User: What chemical problem does this site on a two-component system response regulator from Segetibacter pose?

Advisor: Its helices, strands and loops mix greasy side chains with charged ones. A binder has to cover the former without stranding the latter away from water. All structures and binding effects here are computed, not measured, and may be mistaken.

User: The target sequence is: MLYNYKQIVIADDDEDDIAMFKEAVAEVCPAVDVLVAENGVELLSLIDEIPKPNAILLDLNMPLKSGKDCLVEIRAKEEFDIVPIGMLSTSDTKSEIDYCLKKGANHYFVKPHSFEGMKSIVTAICNGVLTQRI

The starting design, an 86-residue minibinder, is: QPPPSYDELYDIYYDRLYYFNRVFNALAEEGDELDDDDGDDDDDAEAFYEEWQAVQEAFQDFEENIFLPYLEVRRYYRRLEREQQQ

In silico complex, binder last:
């Protein structure tokens, strides 16, 4: 039996993507709280102020500080070693995926175009793709 | 026989991680296609969810037997790097 997620942080500046993600979470794993950061600076401030989230999702293209820069900074913090990080991007190029995985992302999600695609991603997340282990 | 180096452990870990990344993205794309069809066969949906479950079980095995051991080794080397800087 997998752990119940309590809290996921998503960093994305696109309100439509955030709304779709929140709706998918509410349908698939409704006990999970979603916290939102609209840029990389807000994300880094947020995760320093809260208990460690069960997962962090990073959009690659954010204002002020990119998702790639956030990934590197978070992975420099030993206390976040076990916090899974998923990248979100419309890009599926091999070079982008390779960079993110090599820098410590646990998964690279290609952003879906539909609510059902988003539910599939959320299902993967809530069922273990981005789960902390005991 | 010497143990695998950190670089060798990383290559094993990365190959498996990249594999699962591709598989989960393909499954997410498959779920996206189910949403586009209004009359998908119940057999197609059942097969999709069975495949999903099988992949999740294999991924859990990867996490326990490859990822967590790799993470412990990475923590060891990162501590060595910090000590050298002090």
């Amino acid at each position: 039996m997998l752990y119940n997620y309590k809290q996921i942080v998503i960093a994305d500046d696109d309100e439509d993507d955030i709304a779709m993600f929140k709706e998918a979470v509410a349908e698939v794993c409704p006990a999970v709280d979603v916290l939102v950061a609209e840029n990389g600076v807000e994300l880094l401030s947020l995760i320093d102020e809260i208990p460690k989230p069960n997962a962090i999702l990073l959009d690659l293209n954010m204002p002020l500080k990119s998702g790639k820069d956030c990934l590197v900074e978070i992975r420099a913090k030993e206390e976040f070693d076990i916090v899974p990080i998923g990248m979100l991007s419309t890009s599926d190029t091999k070079s982008e995926i390779d960079y993110c995985l090599k820098k410590g992302a646990n998964h690279y999600f290609v952003k879906p175009h539909s609510f059902e695609g988003m539910k599939s991603i959320v299902t993967a997340i809530c069922n273990g793709v981005l789960t902390q282990r005991i | 026989q010497p143990p695998p180096s950190y670089d060798e452990l990383y290559d094993i870990y990365y190959d498996r991680l990249y594999y699962f990344n591709r598989v989960f993205n393909a499954l997410a794309e498959e779920g996206d296609e189910l949403d586009d069809d209004d009359g998908d066969d119940d057999d197609d949906a059942e097969a999709f969810y069975e495949e999903w479950q099988a992949v999740q079980e294999a991924f859990q095995d990867f996490e326990e037997n490859i990822f967590l051991p790799y993470l412990e080794v990475r923590r060891y080397y990162r501590r060595l790097e910090r000590e050298q800087q002090q």

The start has no reliable docked position, so its contacts are unknown. Is predicted binding preserved, improved or reduced following G31A+D35Q+A45M?

Advisor: Improved, and all three carry forward. On the binder's first helix, A31 and Q35 rest against target E116, and Q35 hydrogen-bonds to its backbone. M45, on the second helix, finds no lasting partner. Alanine may steady the helix and glutamine may relieve charge repulsion, but neither is tested alone.

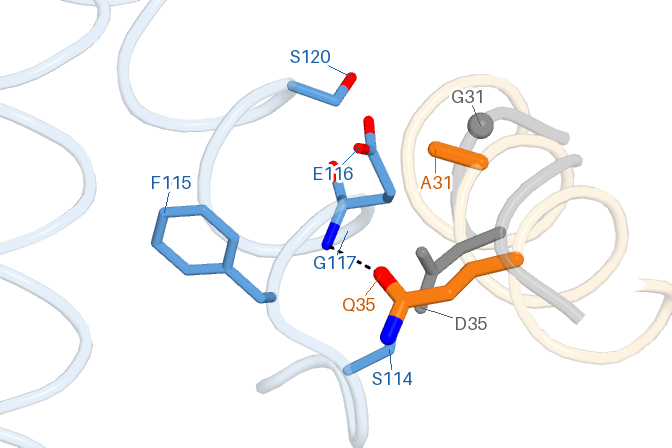
G31A and D35Q near target S114, F115 and E116, with old side chains gray, new ones orange and target residues blue. The close-ups each come from a single predicted structure, whose polar contacts are dashed; the description keeps to bonds found in a majority of the models.

User: Binder W52, on the second helix, lies against target T123 and A124. Which direction does predicted affinity move with W52L?

Advisor: Upward, so L52 stays. It keeps the T123 contact, and binder F48 reaches target S120, though binder D32 loses a hydrogen bond to target G117. The smaller side chain may let the helices settle together more easily.

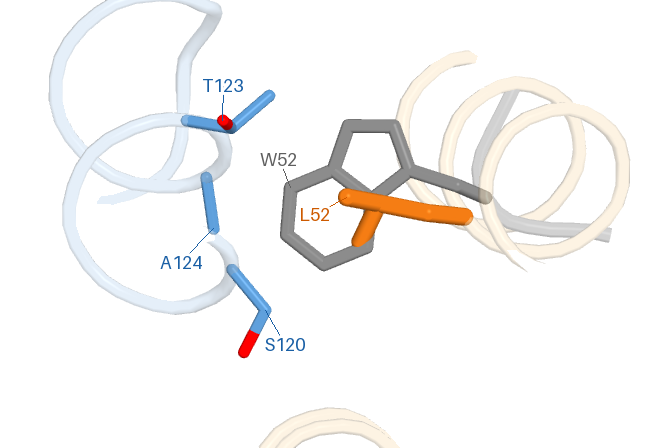
W52L beside target S120, T123 and A124.

User: Binder E64 has no regular partner on the target. What does E64R do to predicted affinity?

Advisor: Leaves it about the same, so E64 remains. The arginine sits near target R133, a pairing of like charges that flexible side chains may tolerate.

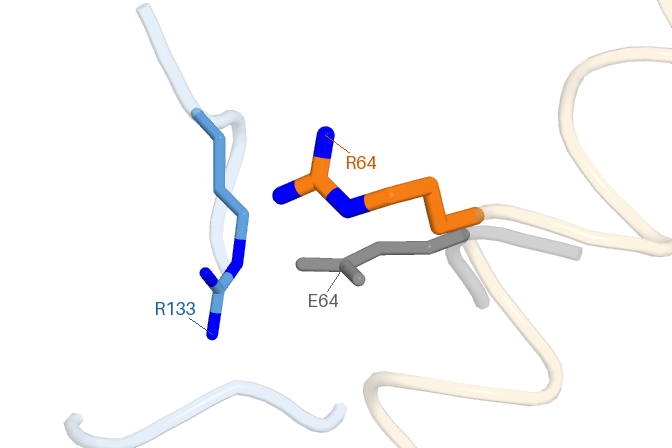
E64R near target R133.

User: Binder Y18, on the first helix, touches target I97. Does Y18F cost any predicted binding?

Advisor: Yes, some is lost, and the variant is dropped. F18 touches target I97 and L101, but binder Y14 loses L101. With target K94 and D98 nearby, a polar tip may suit this position better.

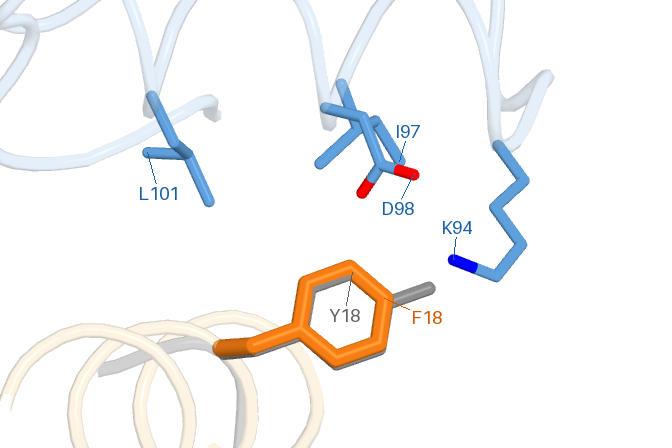
Y18F among target K94, I97, D98 and L101.

User: Binder A31 rests on target E116. Should A31V be avoided?

Advisor: Yes, predicted binding drops. Valine still touches E116, and binder F24 and Q56 gain contacts, but binder Q35 loses its hydrogen bond to the E116 backbone. The branched side chain probably disturbs a close fit.

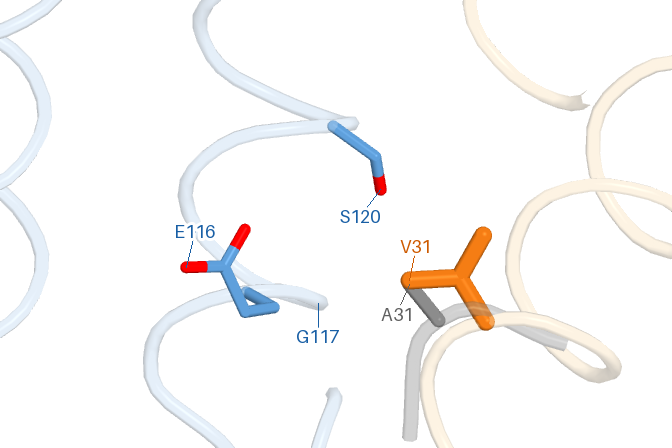
A31V beside target E116, G117 and S120.

User: Binder F59, on the second helix, covers target G128 and V129. Does the model show binding preserved, improved or reduced following F59M?

Advisor: Greatly reduced, so F59 stays. The binder no longer docks convincingly. Flexible methionine may be a poor replacement for a broad, rigid ring against this loop.

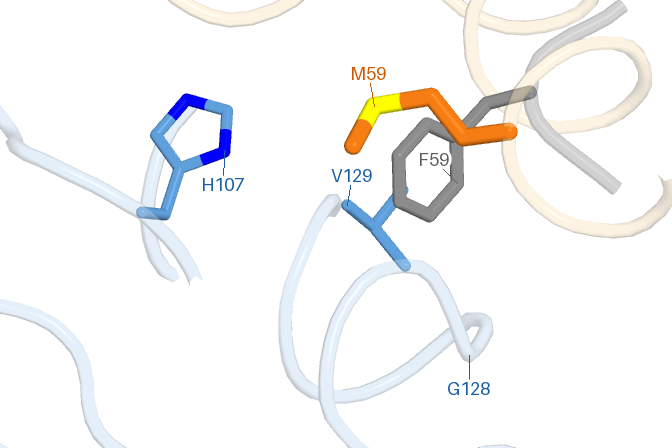
F59M with target H107, G128 and V129.

User: Binder R78 forms a salt bridge with target D81. Which way does computed affinity go with R78F?

Advisor: Downward, so R78 stays. Phenylalanine makes no lasting contact. Binder R75 reaches D81 and binder R79 pairs with target E78, but these apparently cannot replace the lost bridge.

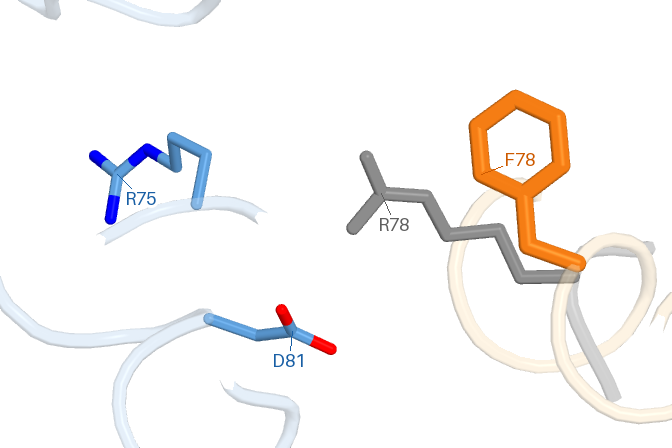
R78F near target R75 and D81.

User: Binder L68 has no consistent target contact. What does L68V do to modelled affinity?

Advisor: Leaves it essentially alone, and L68 is retained. Valine touches target I134, but that chain-end residue may be too mobile to offer much.

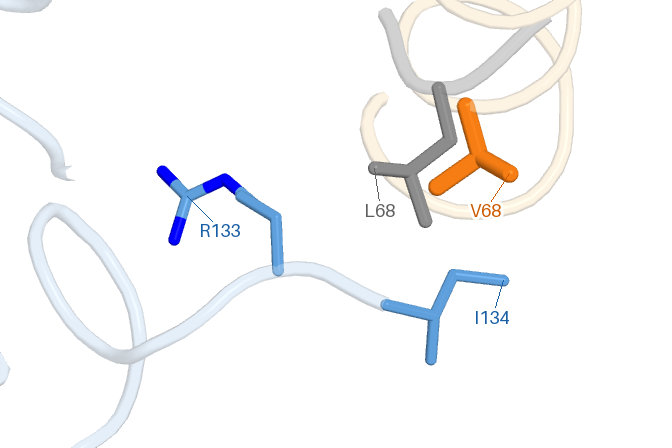
L68V near target R133 and I134.

User: Binder R74 only grazes target D81. Does R74Y cost anything in predicted binding?

Advisor: Yes, a great deal, and it is discarded. No dependable binding position remains. So faint a contact doesn't explain this, though positive charge near an acidic patch may matter.

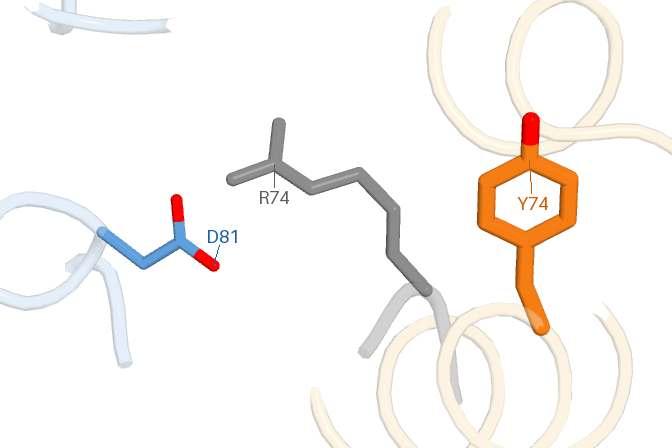
R74Y near target D81.

User: Binder F48 touches target S120, F59 covers target G128 and V129, and R78 pairs with target D81. Should F48Y+F59M+R78M be avoided?

Advisor: Yes, predicted binding falls sharply, with no trustworthy docked structure. F59M does that by itself, so the other two cannot be judged.

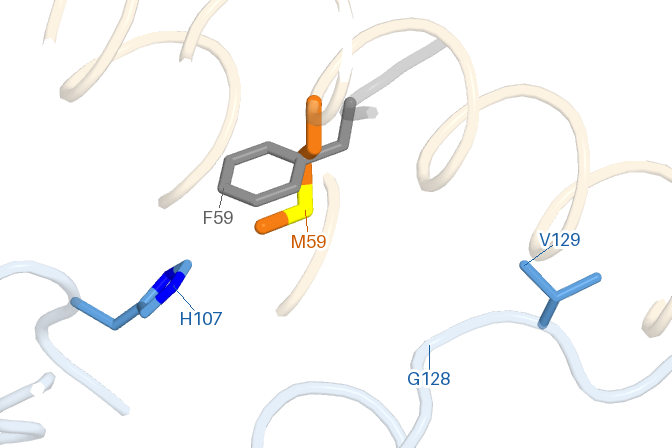
F59M with target H107, G128 and V129.

User: Binder A28 sits against target I121, M45 brushes target E116, and R82 forms a salt bridge with target E78. Is expected binding preserved, improved or reduced following A28S+M45K+R82K?

Advisor: Roughly preserved, so the best design so far is unchanged. S28 lightly touches several target residues, including V110 and I121, while K45 still only brushes E116. K82 loses the bridge, and binder Q35 loses its hydrogen bond to the E116 backbone. The effects could be small or could cancel.

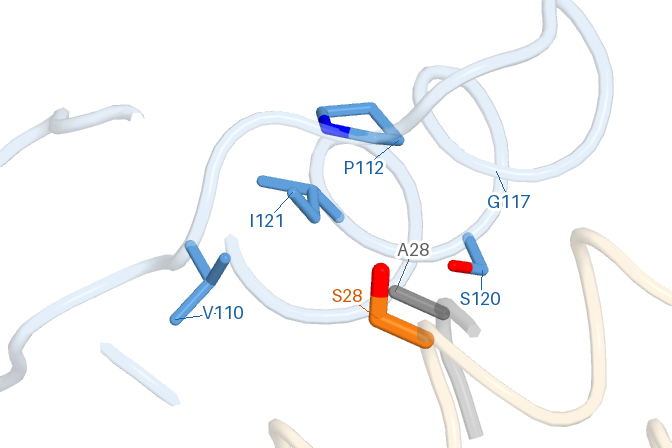
A28S among target V110, P112, G117, S120 and I121.

User: Binder F20 just reaches target H107. Where does predicted affinity move with F20M?

Advisor: Downward, so F20 remains. Methionine has no lasting target contact, and binder A31 leaves target E116, although binder F24 and E63 gain contacts. The ring may help hold the binder's own shape.

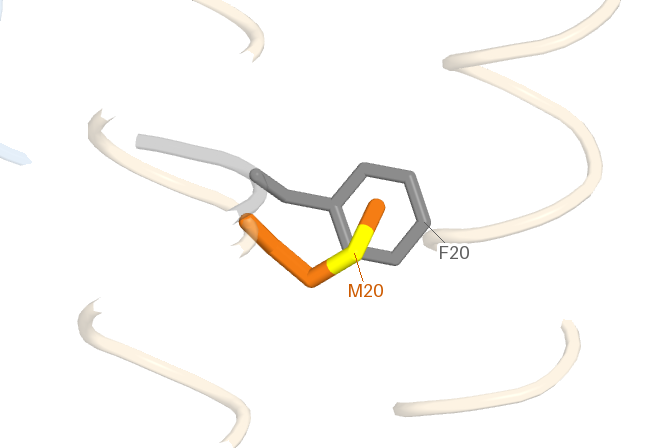
F20M, with no target residue close enough to draw.

User: Binder Y18 leans on target I97. What does Y18R do to computed affinity?

Advisor: Raises it, and R18 joins the best design so far. It lies near target K94, a like charge, but acidic target D98 may compensate, consistent with a preference for a polar tip. Binder Q60 and E63 gain hydrogen bonds to the backbone of target N127 and V129, respectively. Q60 also touches V129, which binder F59 leaves.

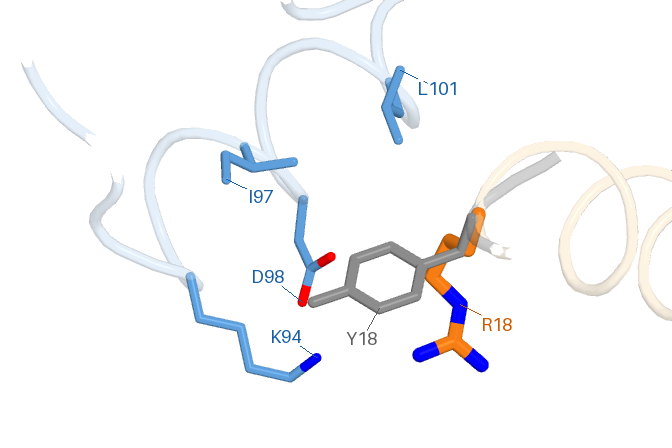
Y18R among target K94, I97, D98 and L101.

User: Binder N21 contacts target L101 and Y108 and hydrogen-bonds to the Y108 backbone. Does N21S cost any modelled binding?

Advisor: No, it gains binding, and S21 is kept. Serine merely skims target I97, L101 and Y108, and binder F24 loses target H107. The contacts don't explain the gain; a smaller residue may ease crowding.

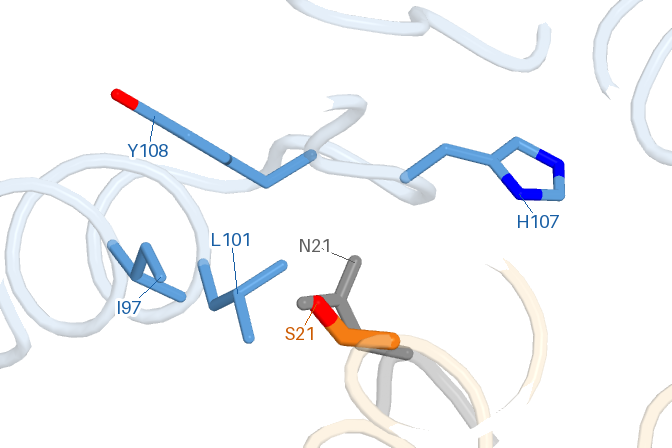
N21S near target I97, L101, H107 and Y108.

User: Binder L17 lies against target L101 and N106, F59 now touches target H107, and D61 has no steady partner. Should L17N+F59Y+D61A be avoided?

Advisor: Yes, predicted binding drops steeply. N17 hydrogen-bonds to the target N106 backbone but loses L101. Y59 hydrogen-bonds to target H107 and the V129 backbone, while A61 stays unengaged. Binder Q56 and Q60 lose their bonds to target N127. This variant cannot separate the three effects.

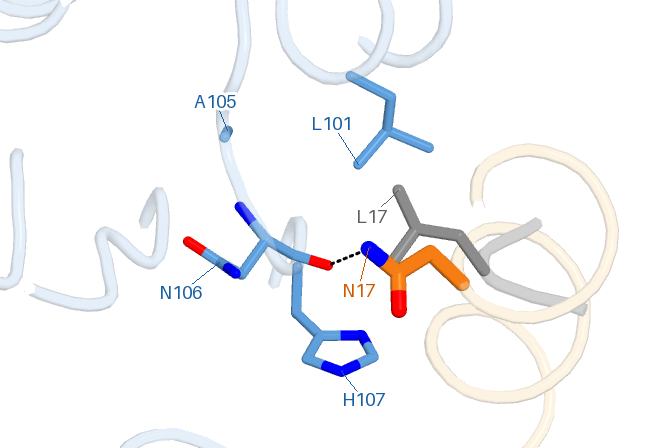
L17N near target L101, A105, N106 and H107.

User: With binder L17 still against target L101 and N106, is predicted binding preserved, improved or reduced following L17N alone?

Advisor: Greatly reduced, so L17 stays. Asparagine hydrogen-bonds to the backbone of target A105 and N106, but the L101 contact and both bonds to target N127 disappear again. The new bonds apparently cannot repay the lost hydrophobic packing. L17N suffices for a large loss, leaving F59Y and D61A unresolved.

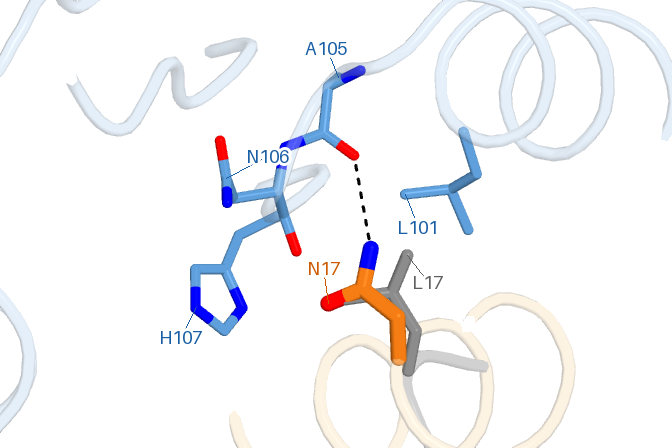
L17N alone beside target L101, A105, N106 and H107.

User: Which design comes out best overall?

Advisor: The one carrying Y18R+N21S+G31A+D35Q+A45M+W52L. Its predicted binding is far better than the start's, and its interface is modelled with confidence.

Its sequence is: QPPPSYDELYDIYYDRLRYFSRVFNALAEEADELQDDDGDDDDDMEAFYEELQAVQEAFQDFEENIFLPYLEVRRYYRRLEREQQQ

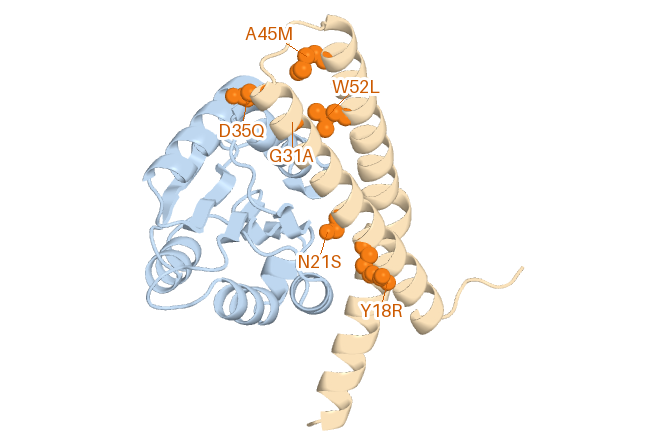
The final complex, with the target pale blue, the binder pale orange and side chains that differ from the start as orange spheres.

User: What does this target want from a binder?

Advisor: On the binder's first helix, the predictions favor leucine at 17, covering target L101 alongside binder Y14. They favor arginine at 18, which forms a salt bridge with target D98 in the final model, and small residues at 21 and 31. Binder N25, D32 and Q35 hydrogen-bond to the target backbone between Y108 and E116, though none is tested singly.

On the second helix, they favor leucine at 52 against target T123 and phenylalanine at 59 against target H107. Polar binder Q56, Q60 and E63 bond to the backbone of target N127 and V129. Further along, binder R75 and R82 pair with target D81 and E78.

The predictions also favor keeping binder F20, R74 and R78, despite their lack of steady final contacts. They argue against asparagine at binder position 17, phenylalanine at 18, valine at 31, methionine at 20 or 59, and aromatic rings at 74 or 78.